The target is a Staphylococcus phage protein: MKNETLVIQIQDRRYFEETDELGRNYIGYSPDLSDEQIYEAARGFWSLNPSRVFQIDRIFVVYNDRIVLEANLTGLQRIHNGRYYFTGDIINNSEYVGKNIRLNKSQNRVNYIDTLELEDRIY

The starting binder is a nanobody, numbered sequentially along its chain: EVQLVESGGGLVQTGDSLRLSCAASGSIADALSMAWFRQAPGKQRELVARVFSDGITRYADFAKVRFTISRDTAKQTVYLQMSSLRPEDTAVYYCAVRTRRGSYWGQGTQVTVSS

Backbone model:
């Protein structure tokens, strides 16, 4: 039984001159993105704890306290310097997308939240 | 097994401050959240405040200006600082701790605010 959900906080869409290993010259969110575009923006690169991630099968992507994507975690790939990107299957018709979640905004973009605790955070 | 004991209740006057304490026996290191609820006579039990495992808080509308929840993890204690108390704050106040092992409740402490 998987006890935690991986919650990834993303910021405003930004563009860069060079592309990264995933072929992206961007990070972050904008309101007109498709689910696949949100997924690609959110899947890396993060300082993740691999032993903890192996105990997780659900991902929420959050922008400004709102859940904008839910996905099933299917894989994790290491990049140089201890950062990772994940693979996942996007959940269509998520009961959570569109709801808000209480998170600590001053600290980490990556949060491991107990799935039972998570229900008390959603509003 | 966790047992919770509230203290700090009593009779006070309108405008007074009061600090409630809730001490746990048994480990609550795995607590998902800690909360204060209250129940006035003839009313349903209602949330006053909650603090989550990462320290963020949630307050009922009536509490968010006048009350502060906090915790001391070393002492395994959660507090409710109540300020500017009013007669409508009169209730039994209950401490609650939620874990994966279950939810635990104290027996309550009476707070009575006289005019």
């Amino acid at each position: 039984m998987k006890n935690e959900t991986l919650v990834i906080q993303i910021q405003d869409r930004r563009y860069f001159e060079e592309t990264d290993e995933l072929g992206r010259n961007y990070i972050g969110y904008s309101p007109d993105l498709s689910d696949e575009q949100i997924y690609e923006a959110a899947r890396g690169f993060w300082s993740l704890n691999p032993s903890r991630v192996f105990q997780i099968d659900r991902i929420f992507v959050v922008y400004n306290d709102r859940i904008v994507l839910e996905a099933n975690l299917t894989g994790l790939q290491r990049i140089h310097n201890g950062r990772y990107y994940f693979t996942g299957d996007i959940i269509n018709n998520s009961e959570y997308v569109g709801k808000n979640i209480r998170l600590n905004k001053s600290q980490n973009r990556v949060n491991y939240i107990d799935t039972l605790e998570l229900e008390d955070r959603i509003y | 097994e966790v047992q919770l004991v509230e203290s700090g209740g009593g009779l006070v006057q309108t405008g007074d401050s009061l600090r409630l304490s809730c001490a746990a026996s048994g480990s609550i290191a795995d607590a998902l959240s800690m909360a204060w609820f209250r129940q006035a006579p003839g009313k349903q039990r209602e949330l006053v405040a909650r603090v989550f495992s990462d320290g963020i808080t949630r307050y009922a509308d009536f509490a968010k200006v006048r009350f502060t929840i906090s915790r001391d993890t070393a002492k395994q204690t959660v507090y409710l600082q109540m300020s500017s108390l009013r007669p409508e704050d009169t209730a039994v106040y209950y401490c609650a701790v939620r874990t994966r092992r279950g939810s635990y409740w104290g027996q309550g402490t009476q707070v009575t605010v006289s005019s």

Every structure and effect on binding described here is computed rather than measured.

Should tyrosine in place of Arg50, aspartate in place of Ser53 and glutamate in place of Asp54, all in the binder's CDR2, go into affinity maturation? The starting design, our first template, has no reliable pose from which to read contacts.

Prediction: No; together they seem to undermine binding. The variant has no reliable pose either, so contacts cannot explain the result. The template changes only when a variant beats it.

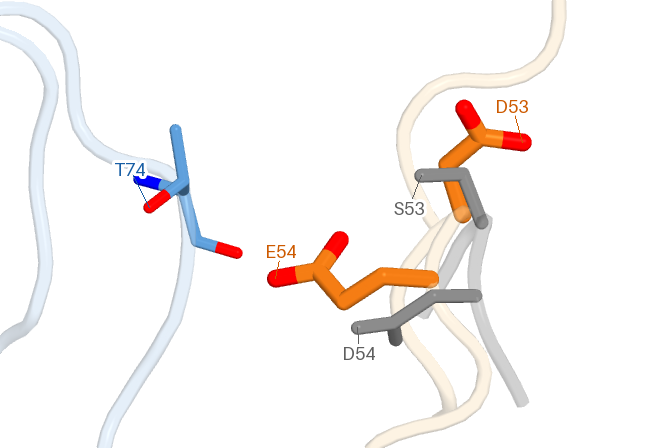
Binder positions 53 and 54 near target Thr74, with the old binder overlaid on the variant's pose, old side chains gray, new ones orange and the target blue. Dashes in these pictures mark polar contacts in a single prediction; the text follows the consensus of the predictions, so the two can differ.

Do asparagine in place of Ser33 (CDR1) and arginine in place of Ser103 (CDR3) damage the interface or benefit it? Neither serine has dependable contacts.

Prediction: They likely benefit binding, and this variant becomes the template. A defined pose appears, with binder Asn33 hydrogen bonding to target Asp120 and binder Arg103 forming salt bridges to target Glu119 and Asp120. A hydrogen bond donor and a positive charge plausibly suit this acidic helix, though neither can be credited alone.

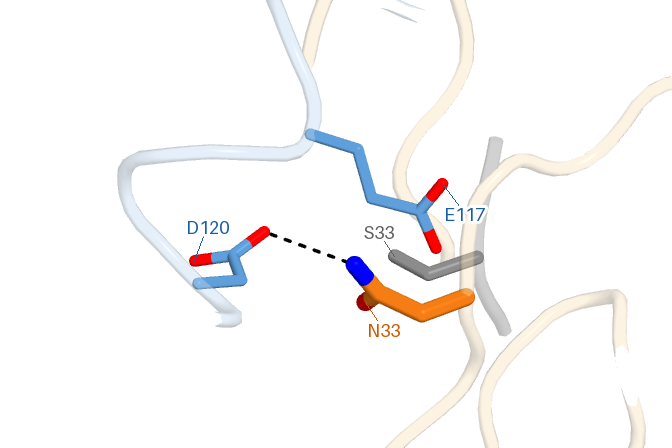
Asparagine in place of Ser33, beside target Glu117 and Asp120.

Is a variant with glutamate in place of Asp54, leucine in place of Arg98 and serine in place of Arg100 affinity-enhancing, affinity-reducing or neutral? Asp54 pairs with target Arg121 and makes a backbone hydrogen bond to Asn104. In CDR3, Arg98 pairs with target Glu119, while Arg100 pairs with target Asp114 and rests against Leu116.

Prediction: Strongly affinity-reducing. The pose becomes uncertain, probably because two positive partners for the target's acids are gone, although the longer glutamate may contribute.

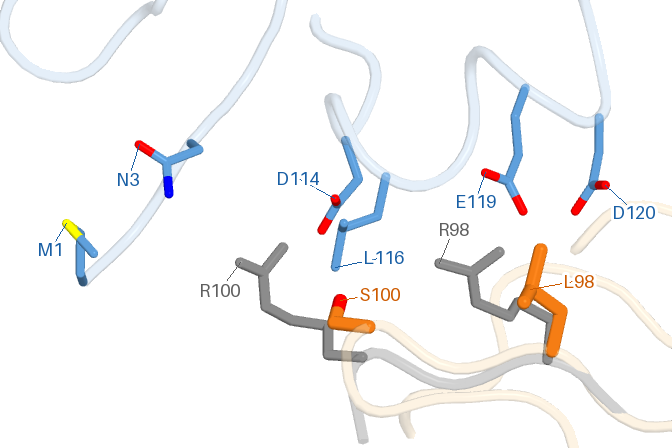
Binder Leu98 and Ser100 overlaid on the template's pose, near target Asp114, Leu116 and Glu119.

Would a variant with only asparagine in place of Arg100, the residue contacting target Asp114 and Leu116, outcompete the template?

Prediction: No, plausibly it would lose by a wide margin. No dependable pose remains. A short, neutral amide presumably replaces neither arginine's charge nor its reach.

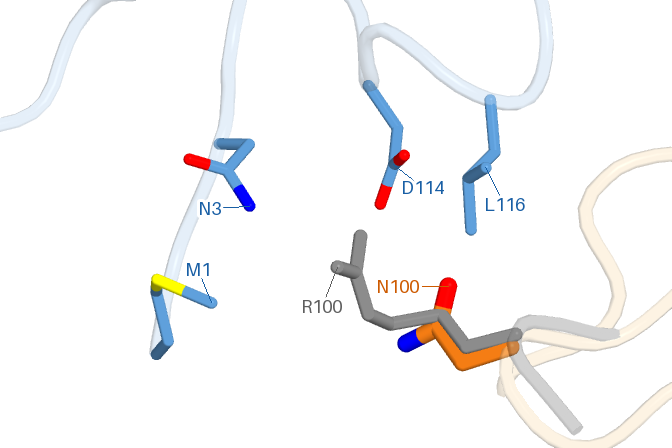
Asparagine in place of Arg100, overlaid near target Asp114 and Leu116.

Were the binder to carry serine in place of Arg50 and isoleucine in place of Arg103, how would it fare? Arg50 lies against target Asp120, and Arg103 bridges to target Glu119 and Asp120.

Prediction: Likely far worse than the template. Its placement becomes unclear. Removing two positive charges beside the acidic helix is a likely cause, but their shares cannot be separated.

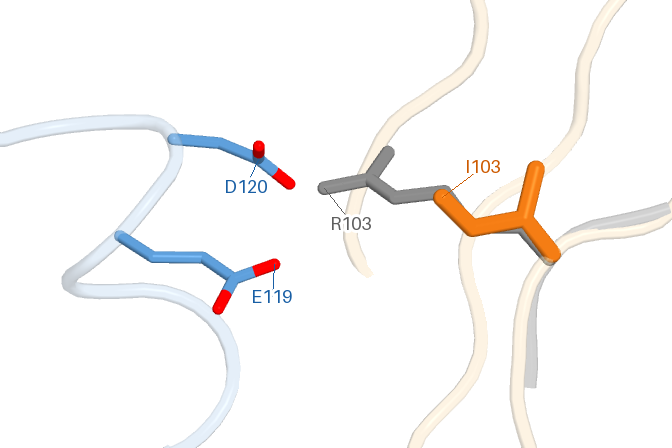
Isoleucine in place of binder Arg103, overlaid near target Glu119 and Asp120.

Should serine in place of Ile56 go into affinity maturation? This CDR2 isoleucine nestles against the target loop of Arg102, Leu103 and Asn104.

Prediction: No; it seems to undermine binding severely. The binder has no settled pose, and small, polar serine probably offers the loop too little nonpolar surface.

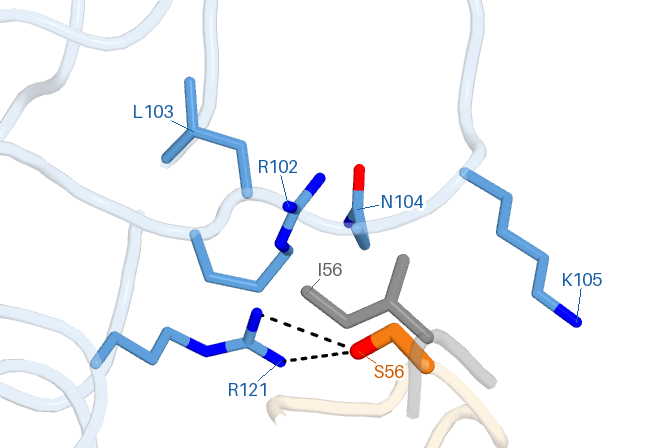
Serine in place of Ile56, beside target Arg102, Leu103 and Asn104.

Can you tell whether isoleucine in place of Phe52 harms or helps the interface? This CDR2 ring touches target Arg102, Glu117, Asp120 and Arg121.

Prediction: Binding likely suffers greatly. The pose is no longer well defined, suggesting that hydrophobicity is not enough: a branched chain may not lie along the helix as a flat ring does.

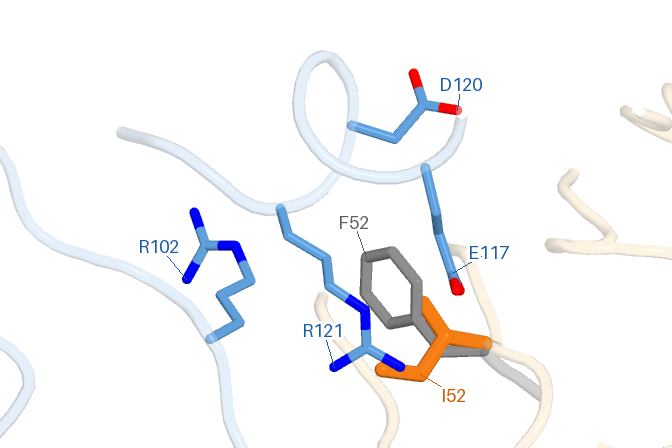
Isoleucine in place of Phe52, overlaid near target Arg102, Glu117, Asp120 and Arg121.

How would you classify glutamine in place of Ile56, which meets the target loop from Arg102 to Asn104: affinity-enhancing, affinity-reducing or neutral?

Prediction: Sharply affinity-reducing, with no trustworthy pose. Glutamine is much larger than serine yet also fails, which points to polarity as a shared problem.

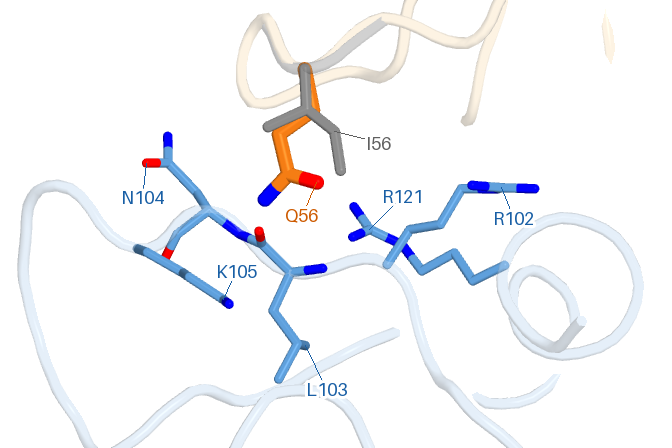
Glutamine in place of Ile56, overlaid near target Arg102, Leu103 and Asn104.

Would tyrosine in place of Phe52, the ring amid target Arg102, Glu117, Asp120 and Arg121, let the binder outcompete the template?

Prediction: Yes, plausibly it would, and the change is carried forward. Tyrosine keeps those contacts and adds a hydrogen bond to the backbone of target Asp120. Its hydroxyl seems to supply a polar anchor without sacrificing the ring's fit.

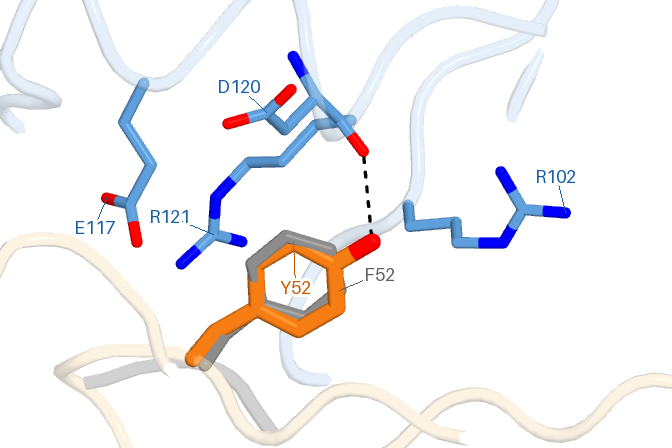
Tyrosine in place of Phe52, among target Arg102, Glu117, Asp120 and Arg121.

Were the binder to carry lysine in place of Leu32, how would it compare with the template? This CDR1 leucine sits against target Asp114, Leu116 and Glu117.

Prediction: Likely much worse. Despite the nearby acids, no clear pose emerges. The position may need compact, nonpolar contact with target Leu116 more than another charge.

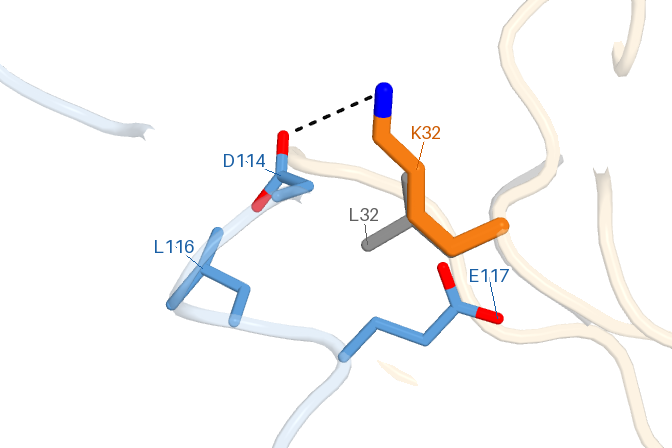
Lysine in place of Leu32, beside target Asp114, Leu116 and Glu117.

Should tyrosine in place of Arg100 join the maturation round? The arginine now touches target Asn3 and Leu116 and forms a salt bridge with Asp114.

Prediction: No; it seems to weaken binding greatly, leaving the pose unresolved. Tyrosine supplies bulk but cannot form the salt bridge, which probably matters more.

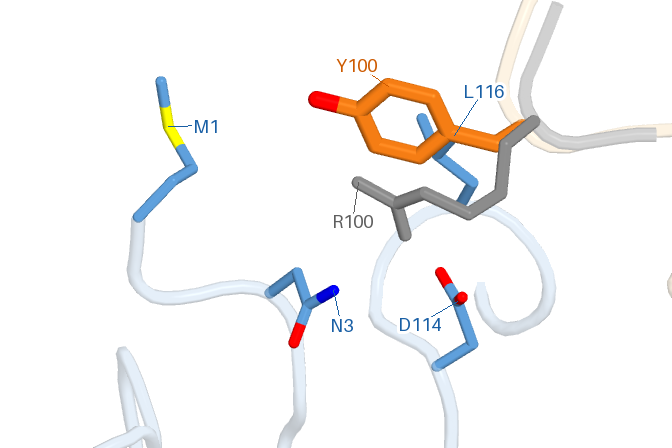
Tyrosine in place of Arg100, overlaid near target Asn3, Asp114 and Leu116.

Does asparagine in place of Asp54, the salt bridge partner of target Arg121, damage or improve the interface?

Prediction: Binding likely suffers badly, and the binder cannot be placed reliably. Asparagine keeps nearly the same shape, so the missing negative charge is the probable cause.

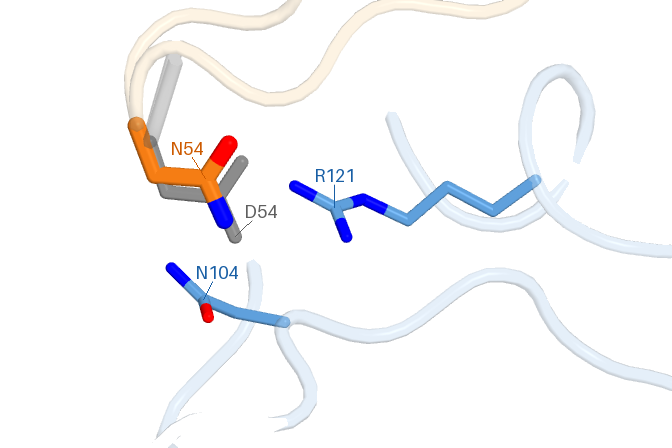
Asparagine in place of Asp54, overlaid near target Asn104 and Arg121.

Is glutamine in place of Arg98 affinity-enhancing, affinity-reducing or neutral? In this template the arginine only grazes target Leu116, Glu119 and Asp120.

Prediction: Strongly affinity-reducing, with no settled pose. Such light contacts do not explain so large a loss, though positive charge near the acids may help even without a steady salt bridge.

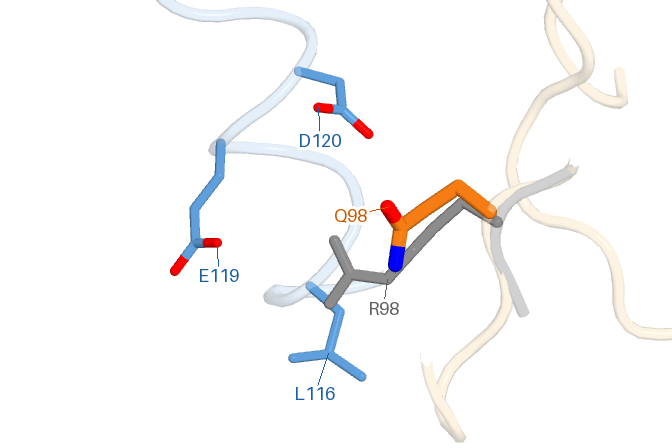
Glutamine in place of Arg98, overlaid near target Leu116, Glu119 and Asp120.

Would a variant with leucine in place of Ile56, which leans on target Arg102, Leu103 and Asn104, outcompete the template?

Prediction: Yes, plausibly, and it becomes the template. Leucine meets the same loop residues, while binder Asp54 regains its backbone hydrogen bond to target Asn104 and binder Tyr52 loses touch with target Arg102. Unlike serine and glutamine, leucine stays nonpolar, and its different branching may let CDR2 settle better.

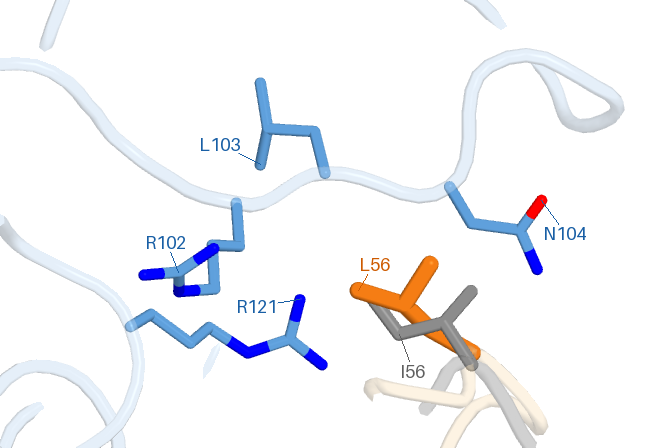
Leucine in place of Ile56, beside target Arg102, Leu103 and Asn104.

With glutamine in place of Arg58 and phenylalanine in place of Arg100, how would the binder fare? Arg58, in CDR2, touches target Arg102 despite their like charges, and Arg100 contacts target Asn3, Asp114 and Leu116.

Prediction: Likely worse than the template. Gln58 still touches target Arg102 and binder Arg98 gains a salt bridge to target Asp120, but Phe100 merely brushes target Leu116. Losing the bridge to target Asp114 probably outweighs any relief from repulsion, though the change at 58 is not tested alone.

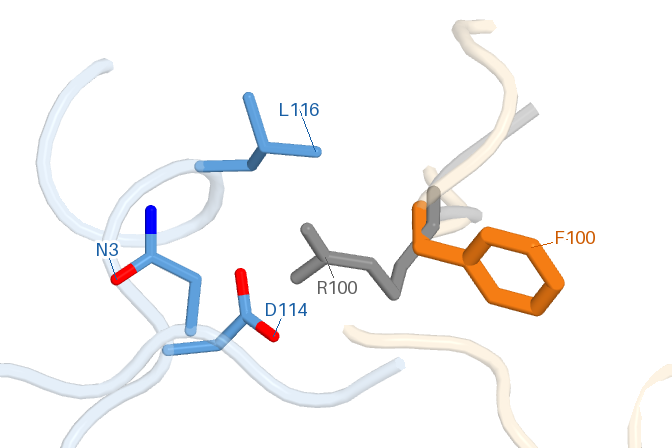
Phenylalanine in place of Arg100, near target Asn3, Asp114 and Leu116.

Should asparagine in place of Leu32, threonine in place of Arg98 and histidine in place of Arg103 go into affinity maturation? Leu32 lies against target Asp114, Leu116 and Glu117. Both arginines pair with target Glu119, and Arg103 also with target Asp120.

Prediction: No; they seem to undermine binding severely, and the pose becomes uncertain. Histidine is mostly uncharged at neutral pH, so the variant probably gives up two charges and a nonpolar contact at once.

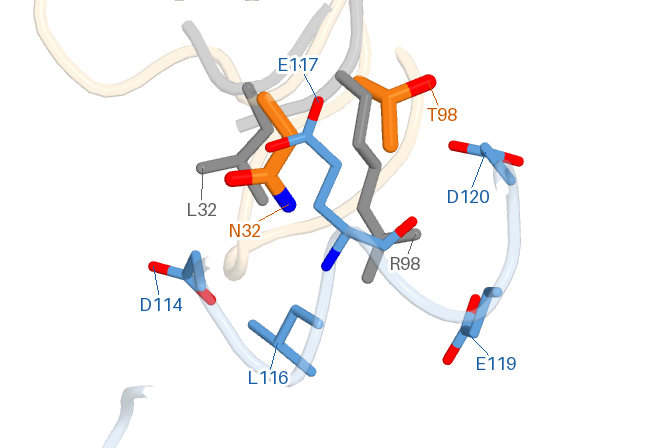
Binder Asn32 and Thr98 overlaid on the template's pose, near target Asp114, Leu116 and Glu119.

Can you tell whether threonine in place of Ile28, lysine in place of Arg98 and serine in place of Arg101 harm or help the interface? Arg98 pairs with target Glu119, while Ile28 (CDR1) and Arg101 (CDR3) make no lasting contact.

Prediction: They likely benefit binding, and all three are kept. Lys98 preserves the salt bridge and rests against target Leu116, while Thr28 and Ser101 find no steady partner. Binder Asn33 gains a hydrogen bond to target Glu117, and binder Arg50 a salt bridge to target Asp120. Meanwhile Leu32 parts from target Glu117, and Asp54 loses its bond to target Asn104. Lysine may keep the useful charge while fitting better, but the gain cannot be assigned to one change.

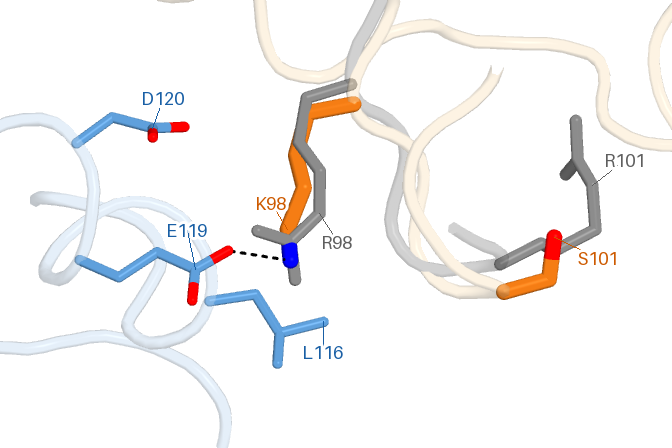
Lysine in place of Arg98 and serine in place of Arg101, with target Leu116, Glu119 and Asp120.

The best design overall carries Thr28, Asn33, Tyr52, Leu56, Lys98, Ser101 and Arg103. It has a well-defined modelled interface and is predicted to bind far better than the start.

Its sequence is: EVQLVESGGGLVQTGDSLRLSCAASGSTADALNMAWFRQAPGKQRELVARVYSDGLTRYADFAKVRFTISRDTAKQTVYLQMSSLRPEDTAVYYCAVKTRSGRYWGQGTQVTVSS

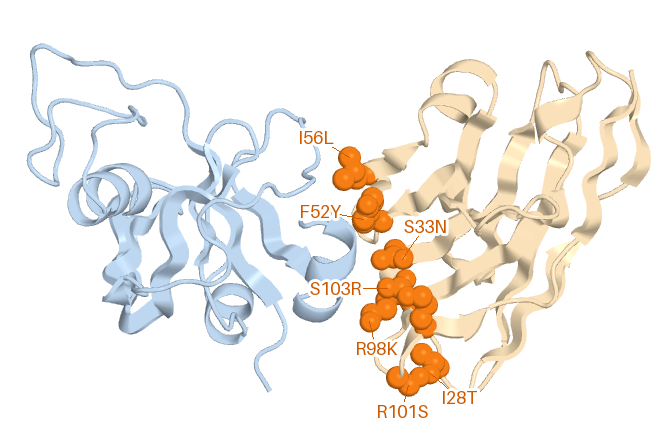
The final complex, with the target pale blue, the binder pale orange and side chains that differ from the start as orange spheres.

The predictions favor a binder that meets the target's acidic stretch from Asp114 to Asp120 with long, positive side chains: Arg100 for Asp114, Lys98 for Glu119, Arg50 for Asp120, and Arg103 for both Glu119 and Asp120. At binder position 54 they favor a negative charge, facing target Arg121. Binder Asn33 and Ser53 add hydrogen bonds to the target helix.

They also favor an aromatic ring at binder position 52, preferably tyrosine, and nonpolar leucines at 32 and 56, against target Leu116 and the loop around target Arg102 respectively. They argue against neutralizing the paired charges, trading the ring for a branched chain, or making position 32 or 56 polar, even where nearby acids seem to invite a lysine.